Stepwise mutation of a nanobody against an ATP synthase delta/epsilon domain

The target was the ATP synthase F1 complex delta/epsilon subunit N-terminal domain-containing protein from Micrococcales.

Target sequence: MSTLEVTFVTSDRTVWTGQAAQVVVPAADGSMGILPRMQPTLAVLGEGAVRITGEDGTVSERTVHGGFVSVDSDIVTIGVDDAELVESAR

Starting nanobody, numbered sequentially like the target: QVQLQESGGGLVQAGGSLRLSCAASGITLSGYLAAWYRQTPGKQRERIAIIHPAGFPLYVDSVKGRFTISRDDAKNTMYLQMNSLIPEDTAVYYCNLFRNVRGELQEFWGRGTQVTVSS

In silico complex, binder last:
């Protein structure tokens, strides 16, 4: 089963590390969904929500104010200057 | 065997500059997030800068505009250029590499190098 290997960092801490079924990020032109087997992508993030759906169905969501996302070979790195926890869904 | 070796630390006057290097062996730098941490006695080690393999850096506010993290994957080395140093920058500086491997954090640390900024 294909999964995303996600690392979500800020300058001073690691916010989330794990395997995910999908990731949604606030790219400059709108929400961008990241799924397994996506072509290599590097994008600048605007203001909005980063949503990570874990393999167990758990959803983690954080509001961010810019940053970057890289995807290559199912490895996803999200880097932001600010991260705030948004209500976790159960 | 993985080793990270910091160099470039030392004593410097306030307002001065210092360039730290972190050379990796037994591992290739490419594919890892690379970071610098610092620690003063009695306090927790803190990350102050991180750089992605694609070259995008992030900094904590206390060092923005004064410090520059960079990486040279061809030389398997990352750097921290520290300008406009102040006594509060006095700390042991550690380099760190990390990445996610199948959901688990793989992480390596250097031995640390002392930076002392005198007034």
């Amino acid at each position: 089963m294909s999964t995303l290997e996600v690392t979500f960092v800020t300058s001073d801490r690691t916010v989330w590390t794990g395997q995910a079924a999908q990731v949604v990020v606030p790219a400059a032109d709108g929400s961008m969904g990241i799924l397994p087997r996506m072509q290599p992508t590097l994008a600048v993030l605007g203001e909005g929500a980063v949503r990570i759906t874990g393999e167990d169905g758990t959803v983690s969501e954080r509001t961010v104010h810019g940053g970057f996302v890289s995807v290559d070979s199912d490895i996803v790195t999200i880097g932001v200057d600010d991260a705030e926890l948004v209500e976790s869904a159960r | 065997q993985v080793q990270l070796q910091e160099s470039g630390g030392g004593l410097v006057q306030a307002g001065g500059s210092l360039r730290l290097s972190c050379a990796a062996s037994g591992i290739t730098l490419s594919g890892y997030l690379a970071a610098w941490y610092r620690q003063t006695p009695g306090k927790q080690r803190e990350r102050i800068a991180i750089i992605h393999p694609a070259g995008f850096p992030l900094y904590v506010d206390s060092v923005k505009g004064r410090f520059t993290i960079s990486r040279d994957d061809a030389k398997n080395t990352m750097y921290l250029q520290m300008n406009s140093l102040i006594p509060e920058d006095t700390a042991v500086y550690y380099c760190n590499l990390f990445r996610n491997v199948r959901g688990e954090l793989q992480e390596f640390w250097g031995r640390g190098t002392q930076v002392t900024v005198s007034s």

All structures and binding effects described here were predicted by computation, and none was measured.

1. The first step, Y59R/R102V, underperformed the starting nanobody in silico. Both positions kept their backbone hydrogen bonds, to target S11 and E5 respectively, as main-chain bonds can when a side chain changes. Binder I50 gained contact with target S11 while binder N100 lost target T17, a small exchange that did not clearly explain the result. The parent sequence was retained.

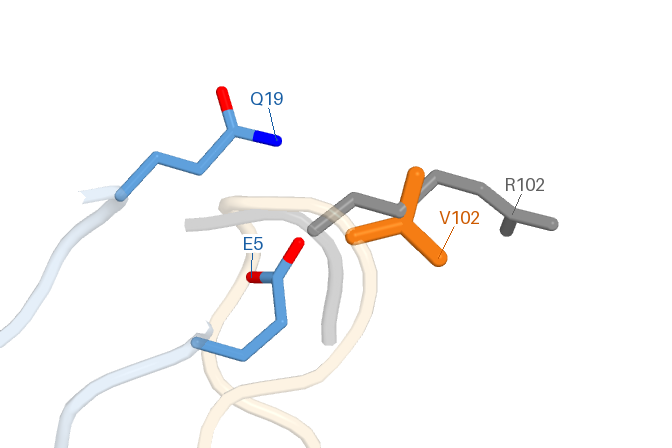
R102V near target E5 and Q19, with the old side chain in gray, the new one in orange and target residues in blue. Dashes in these pictures mark polar contacts in a single prediction; some don't hold up in repeat predictions, and the text doesn't count them.

2. With L33M in CDR1, predicted affinity fell sharply. Leucine had rested against target T7 and T77, whereas methionine reached only T77, and binder L58 and N100 lost target T10 and T17 respectively. A branched side chain probably fitted between these strand threonines better than a long, flexible one. The mutation was dropped.

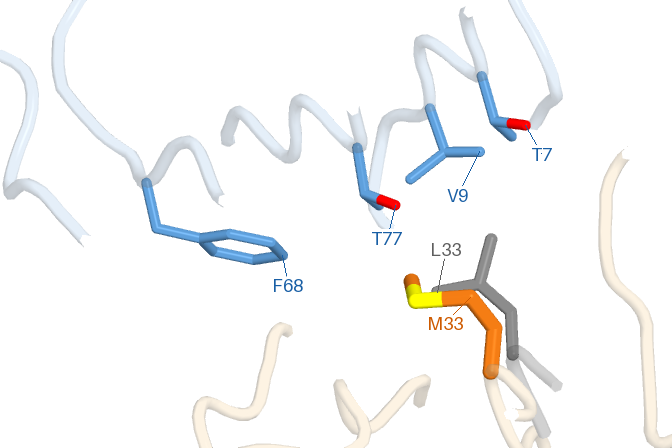
L33M with target T7, V9, F68 and T77.

3. Y59V/F98I/N100L was predicted to be strongly deleterious and was rejected. No reliable binding mode emerged. In the parent sequence, F98 had covered target V9 and N100 had hydrogen-bonded to the backbone of target V6 and G18. Leucine cannot form such side-chain bonds, but the loss could not be assigned to any one mutation.

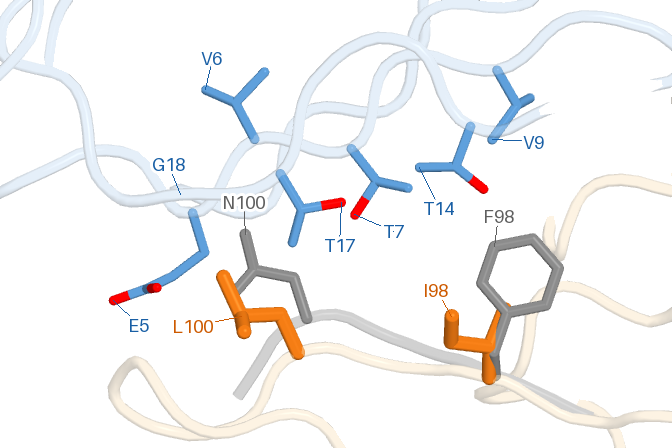
N100L and F98I, laid onto the earlier design's pose, with target E5, V6, V9 and G18.

4. Y59L/R102Y was predicted to be neutral, leaving the parent sequence unchanged. Backbone hydrogen bonds to target S11 and E5 gave way to glancing contacts, and binder N100 lost target T17. Neither the original side chains nor those bonds therefore appeared essential.

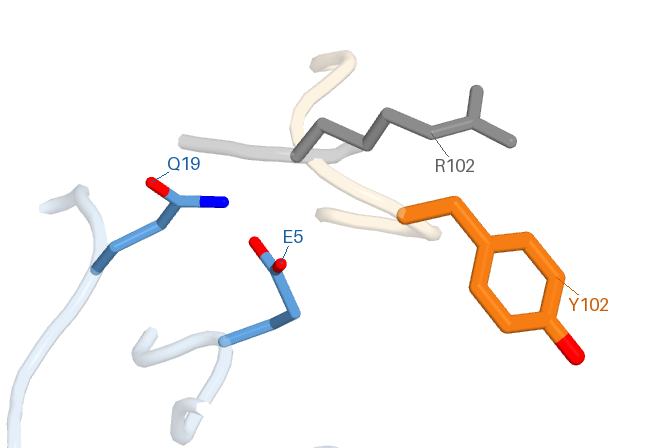
R102Y beside target E5 and Q19.

5. N100S/R102G in CDR3 outperformed the parent sequence in silico and replaced it. Serine gave up asparagine's contacts with target V6 and T17 but kept the bond to the G18 backbone, while adding a hydrogen bond to E5 and a main-chain bond to T7. G102 still bonded to target E5 through its backbone, and binder L33 gained target V9. Smaller residues may have let the loop settle against the strands, although their contributions were not separated.

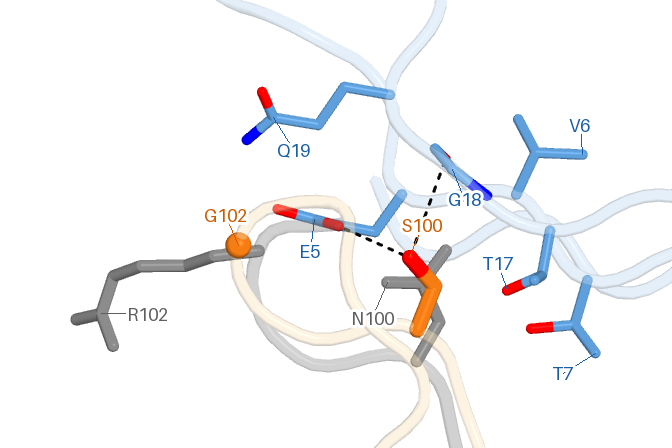
N100S and R102G with target E5, V6, T7 and G18.

6. Predicted affinity fell with S100R, which was not kept. Arginine formed a salt bridge with target E5 and still bonded to the G18 backbone, but serine's main-chain bond to T7 disappeared. Charge pairing apparently did not compensate for accommodating a long side chain here.

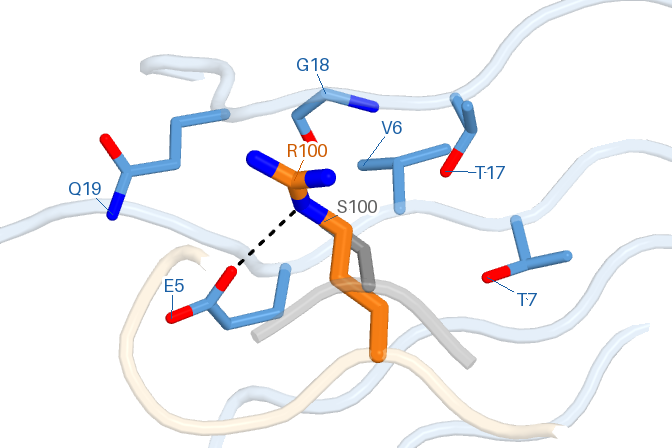
S100R with target E5, T7 and G18.

7. The CDR2 mutation P53Y underperformed in silico and was discarded. Proline had lain against target T77, whereas tyrosine only grazed D72. The loss of that packing, and perhaps of proline's restraint on the loop, could account for the decline.

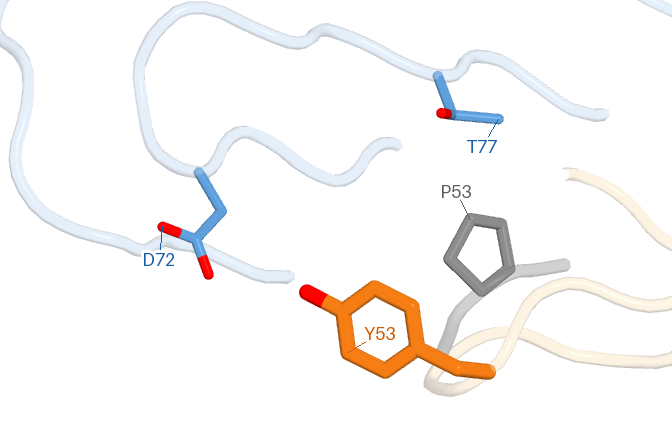
P53Y near target D72 and T77.

8. For L33M/L58Y, predicted affinity fell steeply, and the parent sequence stood. The complex could not be modelled with confidence. L33 had contacted target T7, V9 and T77, while L58 had nestled among target T10, S11, G79, V80 and D81. Since L33M had already been costly alone, the effect of tyrosine remained unresolved.

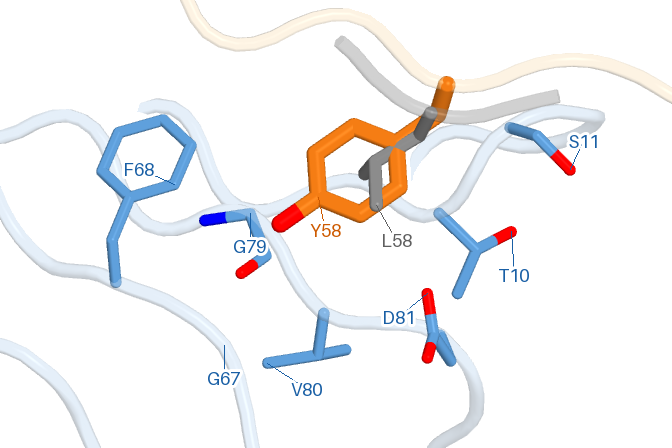
L58Y with target T10, S11, G79, V80 and D81.

9. L105Y in CDR3 was predicted to be deleterious and was set aside. Tyrosine made fuller contact with target T17, which leucine had only brushed, so the contacts offered no explanation for the loss.

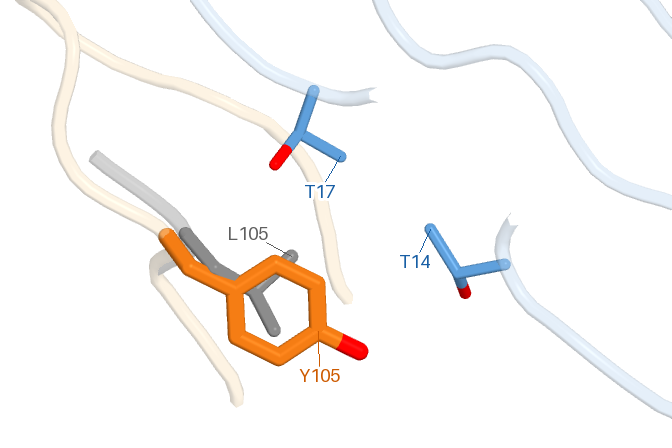
L105Y beside target T14 and T17.

10. Predicted affinity rose with P57A/S100N/E104V, which became the parent sequence. The restored asparagine traded serine's hydrogen bonds with target E5 and T7 for a bond to the V6 backbone and contact with T17. V104 lightly touched target T17 and binder L105 closed against it, while binder L33 lost target V9 and binder F98 lost target T7. Position 57 made no consistent contact before or after. Removing a negative charge near an acidic target may have helped, but no mutation was tested alone.

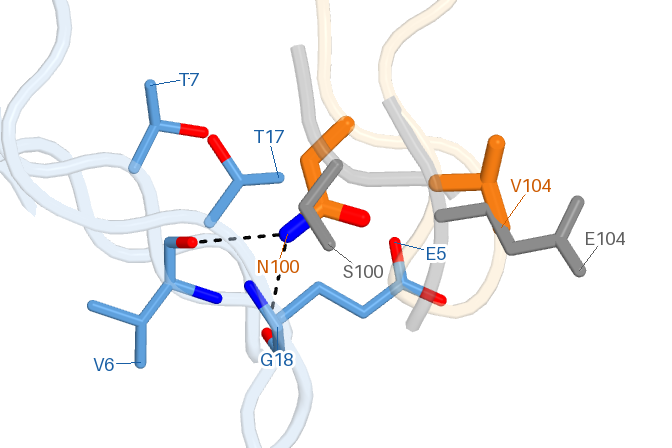
S100N and E104V with target E5, V6, T17 and G18.

11. H52F/F56Y/L105P underperformed by a wide margin in silico and was rejected. Phenylalanine at 52 spread onto target V9, I78 and G79 but could not keep histidine's hydrogen bond to S70. Y56 retained target F68 while losing L42, and P105 left target T17. Binder R47 also lost its bond to target T14, and binder I50 its contact with target V9, suggesting a wider disturbance with no single identifiable cause.

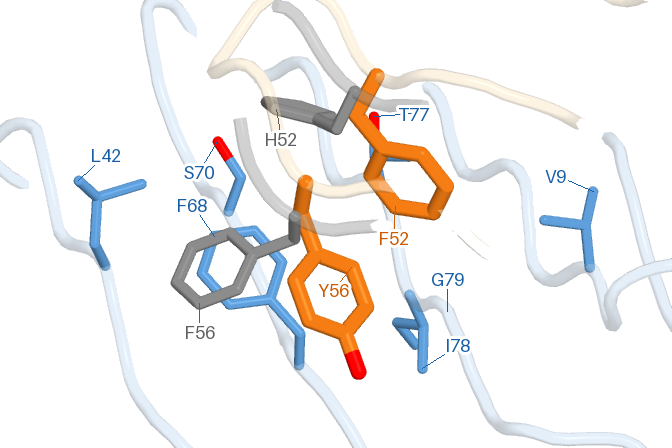
H52F and F56Y with target V9, L42, F68 and S70.

12. The single CDR2 mutation I50H was predicted to be severely deleterious, so isoleucine stayed. It had made a hydrophobic contact with target V9, and with histidine no dependable complex was obtained. A polar ring was probably ill suited to this nonpolar spot.

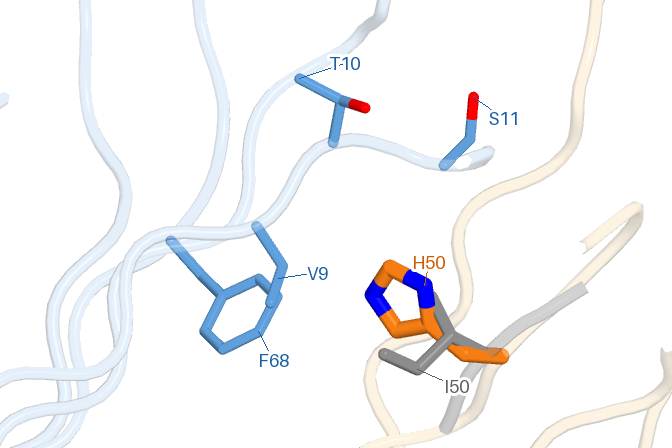
I50H with target V9, T10, S11 and F68.

13. F56W, also in CDR2, was predicted to be beneficial and was carried forward. Phenylalanine had contacted target L42 and F68. Tryptophan left L42, lay across F68, T77 and G79, and hydrogen-bonded to S70. Binder H52 relinquished target F68 and S70 and bonded to T77 instead. The indole probably suited this mixed surface by combining a broad aromatic face with a hydrogen-bond donor.

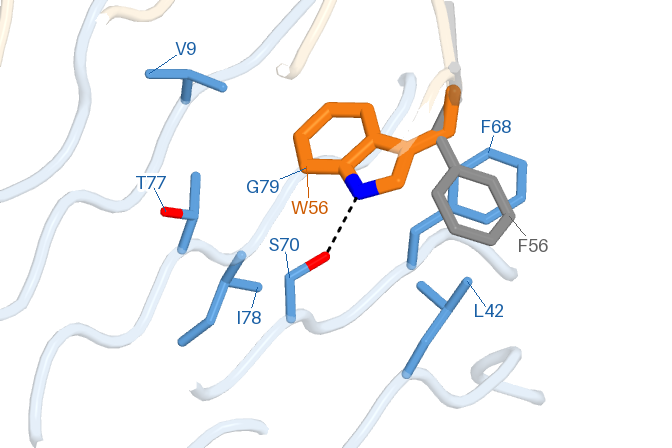
F56W with target L42, F68, S70, T77 and G79.

14. G103Y in CDR3 lowered predicted affinity and was not adopted. Tyrosine reached target G18 and Q19 and hydrogen-bonded to E55, but glycine's backbone bond to E5 was lost. Binder N100 lost packing against target E5 and T17, and binder L105 also left T17. The bulky ring seemed to gain its contacts by displacing the loop.

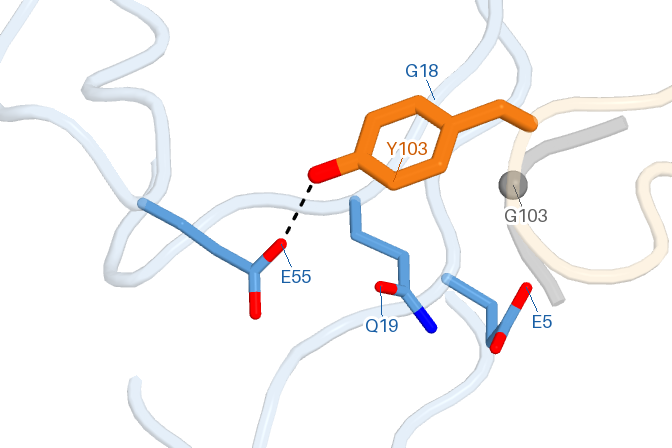
G103Y with target E5, G18, Q19 and E55.

15. H52F/L58I caused a large fall in predicted affinity, and the parent sequence was kept. F52 again spread over the hydrophobic patch around target V9 and F68, forfeiting histidine's hydrogen bond to T77. I58 preserved leucine's contacts except target F68. Binder W56 shifted toward target L42, losing T77 and its S70 bond, and binder R47 lost its bond to target T14. The resemblance to step 11 implicated F52 without isolating it.

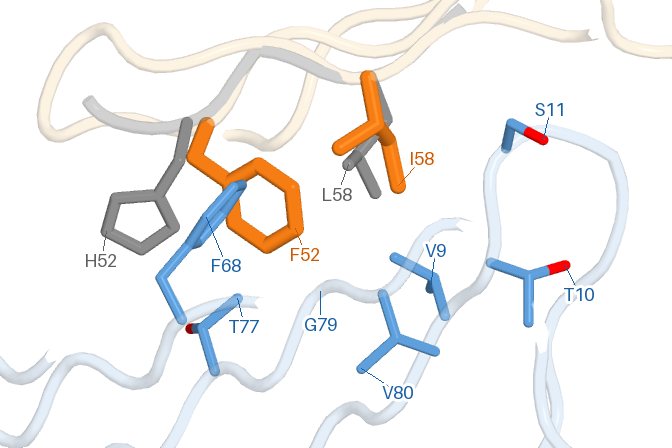
L58I and H52F with target V9, S11, F68 and T77.

16. W56F/N100A underperformed the parent sequence in silico and was discarded. Phenylalanine returned to target L42 and F68, and binder H52 resumed bonding to target S70. Alanine only skimmed target E5, V6 and T7, lacking asparagine's bonds to the V6 and G18 backbone. Reversing step 13 could itself have explained the decline, leaving alanine's share uncertain.

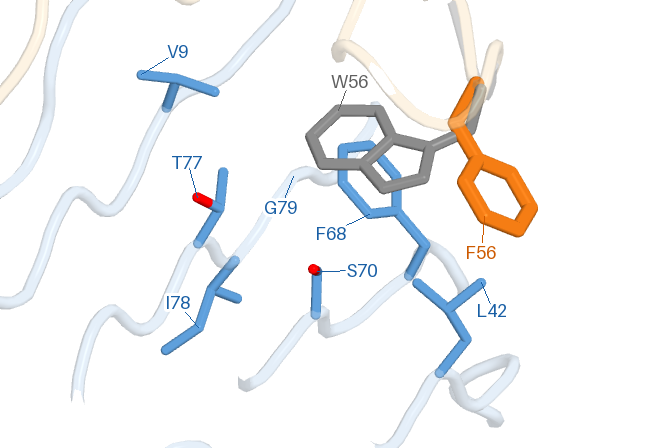
W56F with target L42, F68, S70 and T77.

The best design was thus that of step 13, carrying F56W/P57A/R102G/E104V. It far outperformed the starting nanobody in silico, and its interface was predicted with confidence.

Final sequence: QVQLQESGGGLVQAGGSLRLSCAASGITLSGYLAAWYRQTPGKQRERIAIIHPAGWALYVDSVKGRFTISRDDAKNTMYLQMNSLIPEDTAVYYCNLFRNVGGVLQEFWGRGTQVTVSS

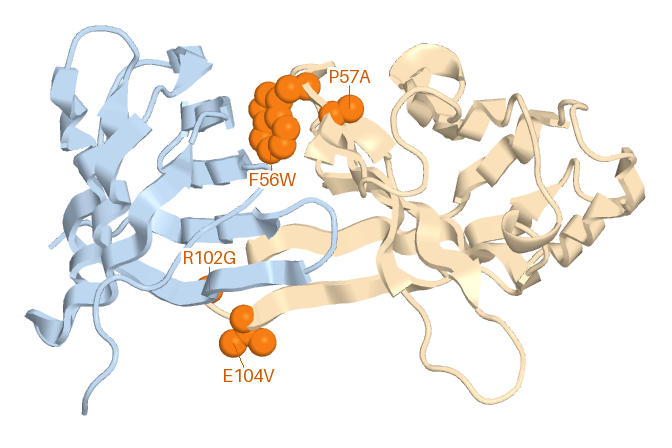
The whole final complex, with the target in pale blue, the binder in pale orange and side chains that differ from the start as orange spheres.

The predictions favor a binder that covers the target's strands with closely fitted hydrophobic side chains: L33 against target T7 and T77, I50 and F98 against V9, and L58 against T10, S11, F68, G79 and V80. Beside these, they favor rings able to hydrogen-bond, with binder W56 engaging target S70 and binder H52 engaging T77. In CDR3, the preferred designs had a small polar residue at 100 (asparagine or serine) to bond with the target backbone, glycine at 103 to approach target E5, and leucine at 105 near target T17. The framework contributed R47 along target T10 to T14, V60 against S11 and D12, and K64 in a salt bridge with D81, although these positions were never varied.

The predictions argue most strongly against methionine at binder position 33 and histidine at 50, and, with less certainty, against phenylalanine at 52. They also disfavor arginine at 100 and tyrosine at 53, 103 or 105, where new contacts from a larger side chain did not raise predicted affinity.